# An Antibody Fv at the Surface of SdhE

The starting design is an antibody Fv directed at the FAD assembly factor SdhE from Alphaproteobacteria. All structures and binding outcomes here are computed predictions, with no assay behind them.

Target sequence: MDTRRRKLKFRAWRRGFREMDLLMGSFADQYLDTYDAAQLDQFEALLDLPDWEVFAWLVGQNEVPEDDRSMVLDQLIAFKYAAQAG

Starting design: VH: EVQLVQSGAEVKKPGESLKISCKGSGYTFTDFFIGWVRQMPGKGLEWMGDISPDSGLAYYSEKFKVQVTISADKSISTAYLQWSSLKASDTAMYYCARAAEDSFVLLAYWGQGTLVTVSS VL: DIVMTQTPLSLSVTPGQPASISCRSSQSLQGFLIGTYLHWYLQKPGQSPQLLIYEVSNRFEGVPDRFSGSGSGTDFTLKISRVEAEDVGVYYCMQDSQDPPTFGQGTKVEIK

Here is the predicted structure of the unmutated complex.
Amino acid sequence: MDTRRRKLKFRAWRRGFREMDLLMGSFADQYLDTYDAAQLDQFEALLDLPDWEVFAWLVGQNEVPEDDRSMVLDQLIAFKYAAQAG
Amino acid sequence: EVQLVQSGAEVKKPGESLKISCKGSGYTFTDFFIGWVRQMPGKGLEWMGDISPDSGLAYYSEKFKVQVTISADKSISTAYLQWSSLKASDTAMYYCARAAEDSFVLLAYWGQGTLVTVSS
Amino acid sequence: DIVMTQTPLSLSVTPGQPASISCRSSQSLQGFLIGTYLHWYLQKPGQSPQLLIYEVSNRFEGVPDRFSGSGSGTDFTLKISRVEAEDVGVYYCMQDSQDPPTFGQGTKVEIK
């Protein structure tokens, strides 16, 4: 479990463009330690999606498809730009 | 006081292996990525890759992906850059650098550099 | 890869006079939400690079206020309001907006 969280945090911080790195990485640093296995599965599924598609949801350009909704995605959308706040 | 202390200068021959080190102190080593930067003689700076010491996973510039290995030993707060077979074109200064805390700048605190000279 | 181009490549300055260095990126560094991930470094003779300015205009800790940065999109400028002897060295811009992070080719600043 600790190894899984460490790998997911690495993946979150290495998206390939800085805004997504900061959003996903900061979110992971704040929440992954509190997540159960099902929540970790939901987070990992978000990391497996195309980054621009997820980013478009986070900035409100696209609506989240019903099949992609999850409790973790709802938390991520509500997280806002915490990386910018410091 | 964040410090990155690198291993000393190396003089090697083509075909030899080499592992150089970067030891972090004054902070929690596993909290920050460590990057490696090459500076060829008289040239500018090139990012080579970085590592998460916490996970042990490294990410590489495409140019350097098959040429070097980046690793870390978190028990002694040390990151490594290594070659299995040096070439004369590997002659350069190599720096390690740590990310900033509040600004998220990838290369904020720098080691003193390790000069690697590869000549026949 | 984003190419960073600095001008001039070399600059000779009378002590106490201002200096200005330009950096142009091959693509916009402007973030979609916030942030422009353009940074400036100084490498003094015989030393490792040191961070001067991060995110276009913010001075890193310990950096004197005679250093300032500005710009947006693809065009950025570092200014030194009054060059001192300790400011001699090579200045680099760097972007970490997109992997891989890339540096400009450097601008050598000398005192004449």

Numbering runs sequentially along each chain. The heavy-chain loops CDR-H1 and CDR-H2 lie over target R6, F10 and R14, while CDR-H3 reaches target R18 and L22. Heavy-chain D50 and light-chain D99 form salt bridges with target R14. The CDR-L1 backbone hydrogen-bonds to target E19, and CDR-L3 pairs backbone to backbone with target G16 and R18.

Each variant is compared with the template, the best design up to that point.

## 1. Light-chain D96S

Light-chain D96S reduces predicted binding. The aspartate only grazes target R18, and the serine variant cannot be placed reliably. Losing a negative charge near the arginine is a possible cause. The starting design remains the template.

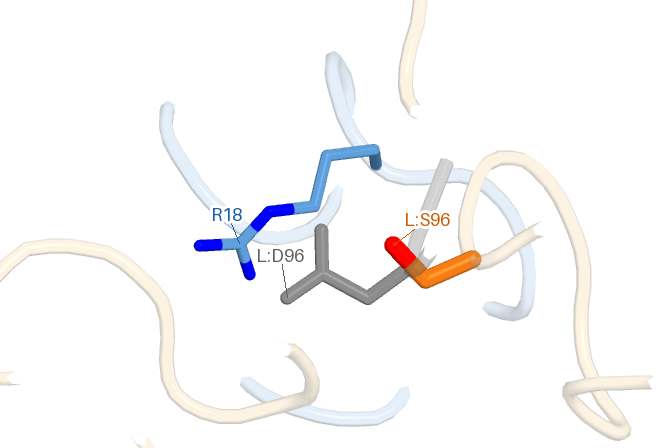
Light-chain D96S beside target R18, with the old side chain gray, the new one orange and the target blue. In every panel, a dashed line is a polar contact in that particular model; only those that persist from model to model count as bonds in the text.

## 2. Light-chain I34F

With light-chain I34F, predicted binding improves. Both residues hydrogen-bond to target E19 through the backbone, but phenylalanine also rests against target E19 and L22, and light-chain Y37 gains a hydrogen bond to the glutamate. The ring probably fills space that isoleucine leaves open. This variant becomes the template.

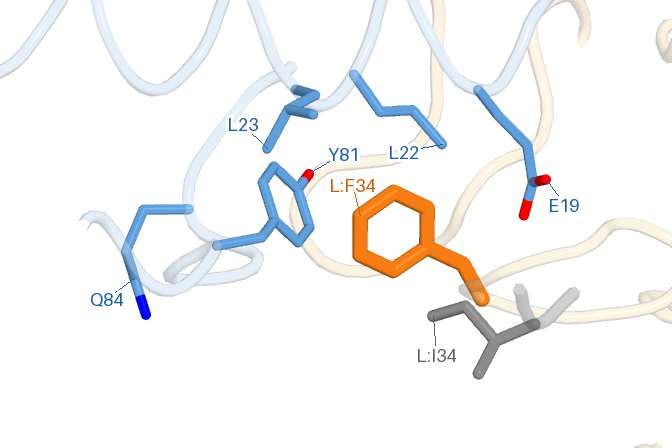
Light-chain I34F among target E19, L22, L23, Y81 and Q84.

## 3. Heavy-chain D50F

Heavy-chain D50F reduces predicted binding and is set aside. The salt bridge to target R14 disappears, and phenylalanine finds no lasting contact in return. CDR-H3 also exchanges some contacts, but the simplest explanation is that the arginine needs its acidic partner.

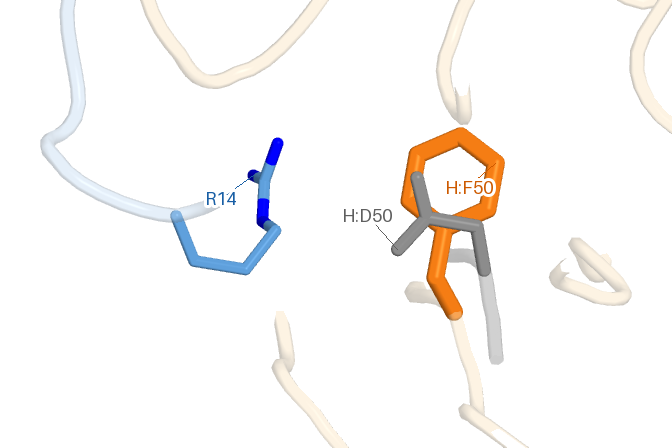
Heavy-chain D50F next to target R14.

## 4. Heavy-chain D50I with light-chain F34Y/Q98W

Combining heavy-chain D50I with light-chain F34Y/Q98W greatly reduces predicted binding, so the template stands. No dependable model of the complex emerges. Isoleucine cannot preserve the salt bridge to target R14, tyrosine adds a hydroxyl to a ring lying against target E19 and L22, and tryptophan adds bulk where glutamine skims target G16 and F17. Their separate costs are unknown.

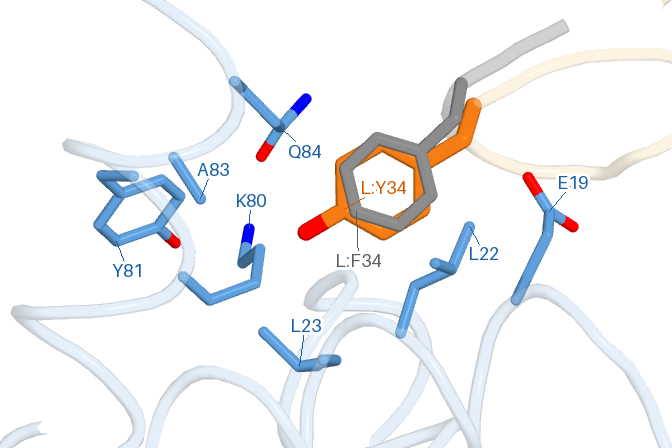
Light-chain F34Y with surrounding target residues, including E19, L22, L23 and Y81.

## 5. Light-chain L33Y

Light-chain L33Y leaves predicted binding essentially unchanged. Tyrosine keeps the backbone hydrogen bond to target E19 and the contacts with target F55 and V59. It trades packing against that glutamate for target L23 and Y81, and hydrogen-bonds to the backbone of target L58. The wider reach brings no clear benefit, and leucine stays.

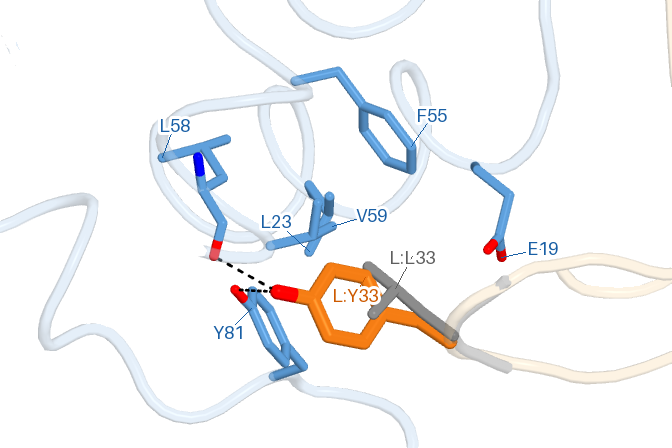
Light-chain L33Y among target E19, L23, F55, L58, V59 and Y81.

## 6. Heavy-chain F32G/D102T with light-chain F32A

When heavy-chain F32G/D102T accompanies light-chain F32A, predicted binding is about the same. Neither heavy-chain position holds a steady target contact before or after. Light-chain A32 still touches target F55 and keeps the backbone hydrogen bond to target E19, suggesting that the ring is dispensable there. None of these mutations is carried forward.

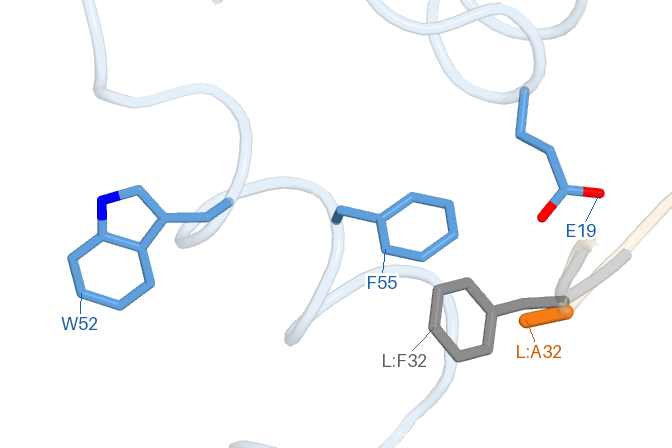
Light-chain F32A near target E19, W52 and F55.

## 7. Heavy-chain D54Y

The heavy-chain D54Y variant shows reduced predicted binding. In the template, the aspartate lies against target R6 and forms a salt bridge with it. Tyrosine touches target M1 and R6 but offers no charge, and heavy-chain S55 loses contact with the arginine. Packing appears to be a poor substitute for the ion pair, and aspartate is retained.

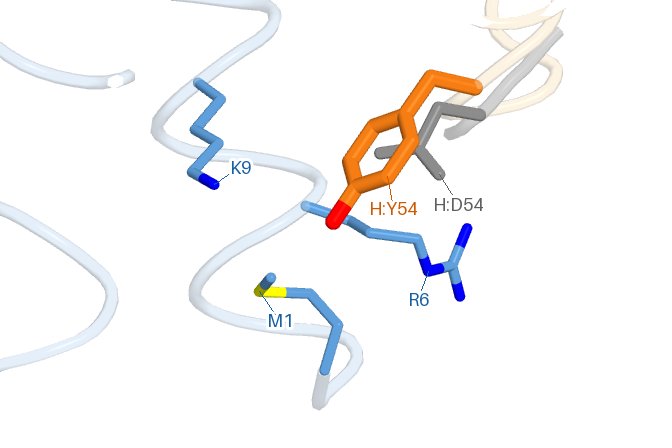
Heavy-chain D54Y with target M1, R6 and K9.

## 8. Heavy-chain F33E

Heavy-chain F33E sharply reduces predicted binding and is dropped. Phenylalanine spans target F10, W13 and R14, whereas glutamate makes only a salt bridge to the arginine. Light-chain D99 loses its own bridge to that residue, and heavy-chain S55 and L57 lose contact with target R6 and K7, respectively. The variant seems to sacrifice aromatic packing merely to exchange one ion pair for another.

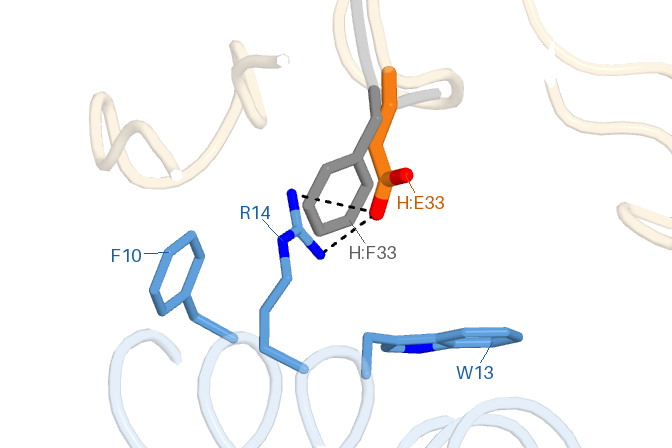
Heavy-chain F33E beside target F10, W13 and R14.

## 9. Heavy-chain S55N with light-chain Q30E/D99M

With heavy-chain S55N and light-chain Q30E/D99M, predicted binding is greatly reduced, and the template is kept. The variant's binding geometry is uncertain. In the template, heavy-chain S55 touches target R6, light-chain Q30 has no stable target contact, and light-chain D99 engages target R14 and G16. Losing the aspartate's salt bridge is a plausible cause, though this combination cannot isolate it.

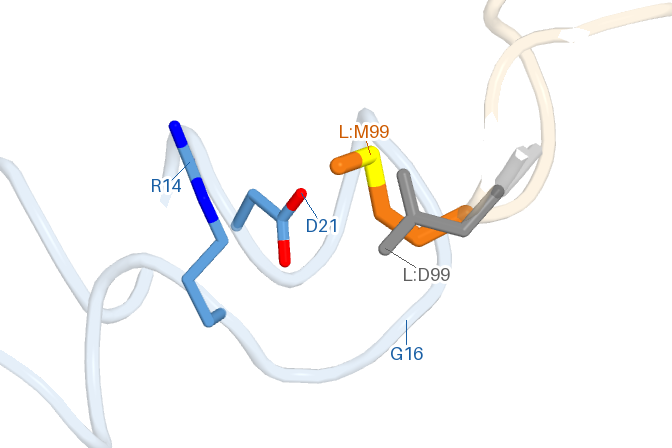
Light-chain D99M near target R14, G16 and D21.

## 10. Heavy-chain D102V

Heavy-chain D102V improves predicted binding and enters the template. Neither residue contacts the target steadily, so the effect appears indirect. Light-chain D96 gains a salt bridge to target R18, and heavy-chain V105 replaces heavy-chain L106 against that arginine, suggesting that CDR-H3 settles differently. Removing the charge may not suffice, since the combination containing threonine here shows no gain.

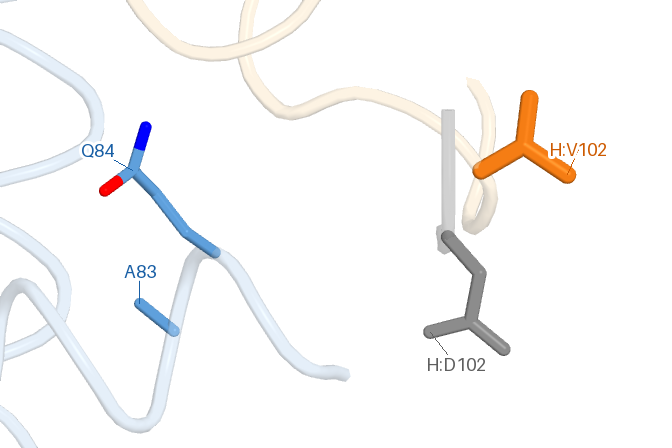
Heavy-chain D102V with target A83 and Q84.

## 11. Light-chain S97D

For light-chain S97D, predicted binding is reduced, and serine stays. The backbone pairing with target R18 survives, but CDR-L1 loosens: light-chain F32 leaves target V59, light-chain L33 stops packing against target E19, and light-chain Y37 loses its hydrogen bond to that glutamate. A larger, charged side chain may disturb the neighboring loop.

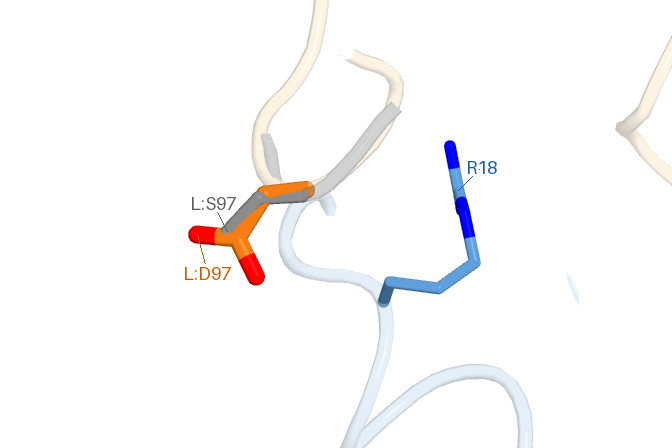
Light-chain S97D beside target R18.

## 12. Heavy-chain V105L

Heavy-chain V105L gives improved predicted binding. Valine touches only target R18, while leucine also reaches target R14 and D21. Heavy-chain D50 adds packing against target R14, although light-chain F32 and F34 lose packing against target V59 and E19, respectively. The longer side chain probably covers the hydrocarbon portions of these charged residues better. The template now includes leucine.

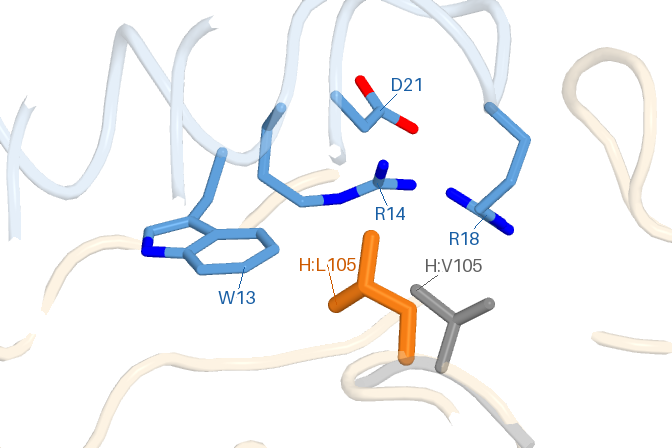
Heavy-chain V105L among target W13, R14, R18 and D21.

## 13. Heavy-chain A58V

After heavy-chain A58V, predicted binding is effectively unchanged. Alanine and valine both only brush target F10, so the added bulk seems to have little to act on. Alanine is retained.

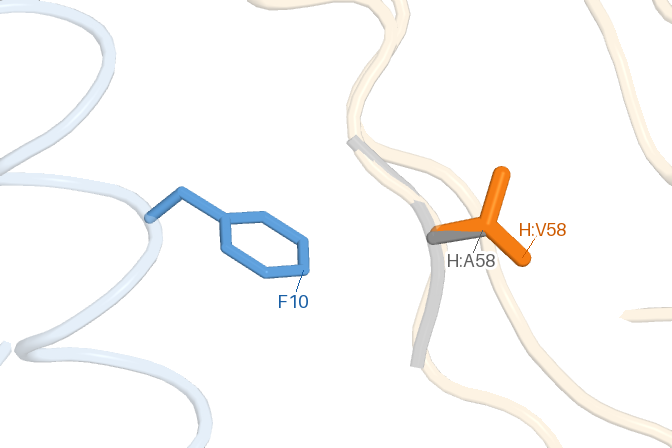
Heavy-chain A58V near target F10.

## 14. Heavy-chain L57Y

Heavy-chain L57Y makes no appreciable difference to predicted binding. Either side chain lies against target K7 and F10, which suggests that aliphatic and aromatic surfaces serve equally here. The template keeps leucine.

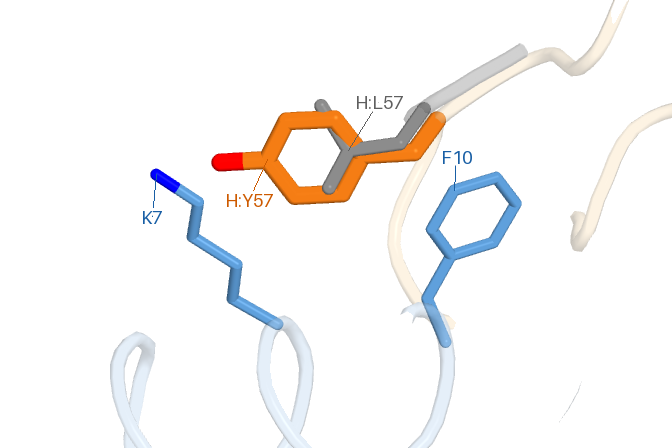
Heavy-chain L57Y alongside target K7 and F10.

## 15. Heavy-chain F104I

With heavy-chain F104I, predicted binding holds about level. Isoleucine preserves the contact with target W13, and light-chain F34 regains packing against target E19. A ring appears unnecessary at the mutated position, but the mutation is not adopted.

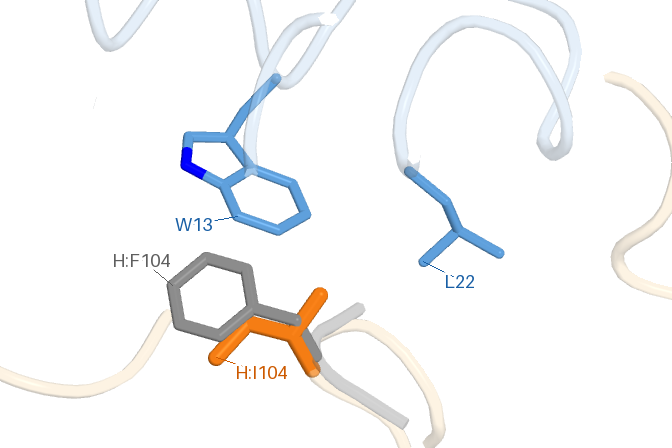
Heavy-chain F104I with target W13 and L22.

## 16. Heavy-chain F104P with light-chain F32V/S97A

Together, heavy-chain F104P and light-chain F32V/S97A improve predicted binding, and all are kept. Proline retains contact with target W13, adds target L22 and may stiffen CDR-H3. Light-chain V32 touches target V59 in place of F55 and maintains the backbone hydrogen bond to target E19. Light-chain A97 preserves the backbone pairing with target R18. The gain cannot be assigned to any single mutation.

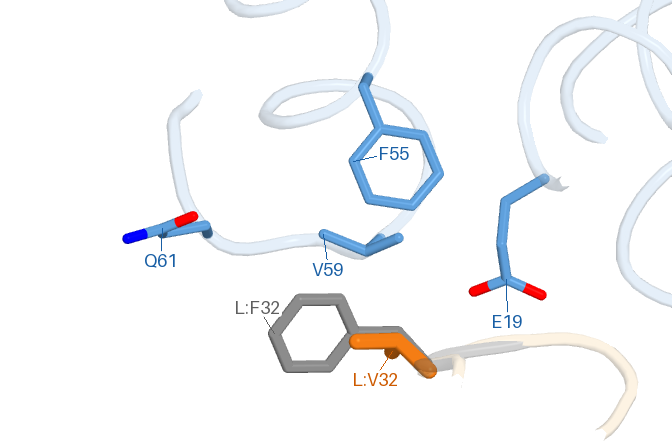
Light-chain F32V among target E19, F55, V59 and Q61.

## The resulting design and the target's preferences

Variant 16 ranks highest, with predicted binding greatly improved over the start. It carries heavy-chain D102V/F104P/V105L and light-chain F32V/I34F/S97A, and its interface is modelled with confidence.

Final design: VH: EVQLVQSGAEVKKPGESLKISCKGSGYTFTDFFIGWVRQMPGKGLEWMGDISPDSGLAYYSEKFKVQVTISADKSISTAYLQWSSLKASDTAMYYCARAAEVSPLLLAYWGQGTLVTVSS VL: DIVMTQTPLSLSVTPGQPASISCRSSQSLQGVLFGTYLHWYLQKPGQSPQLLIYEVSNRFEGVPDRFSGSGSGTDFTLKISRVEAEDVGVYYCMQDAQDPPTFGQGTKVEIK

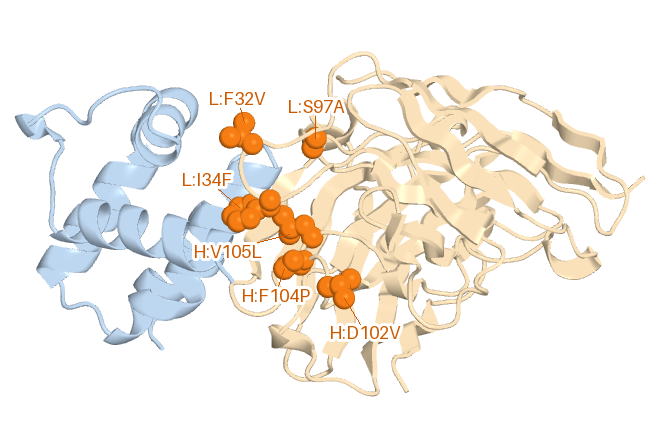
The final complex, with the target pale blue, the binder pale orange and side chains that differ from the start as orange spheres.

The predictions favor acidic partners for the target's arginines: heavy-chain D54 for target R6, heavy-chain D50 and light-chain D99 for target R14, and light-chain D96 and D99 for target R18. Beside these ion pairs, they favor phenylalanine at heavy-chain 33, over target F10, W13 and R14, and at light-chain 34, against target E19 and L22. In CDR-H3, leucine is preferred at heavy-chain 105 and valine at heavy-chain 102, the latter apparently acting indirectly.

Backbone hydrogen bonds hold CDR-L1 to target E19 and CDR-L3 to target G16 and R18. Compact nonpolar residues at light-chain 32 and 97 and heavy-chain 104 are favored as a set, while light-chain 33 and heavy-chain 57 and 58 tolerate the larger residues tried without benefit. The predictions disfavor replacing the arginine-facing aspartates with neutral residues, and also disfavor adding acids at heavy-chain 33 or light-chain 97, even though each lies beside a target arginine.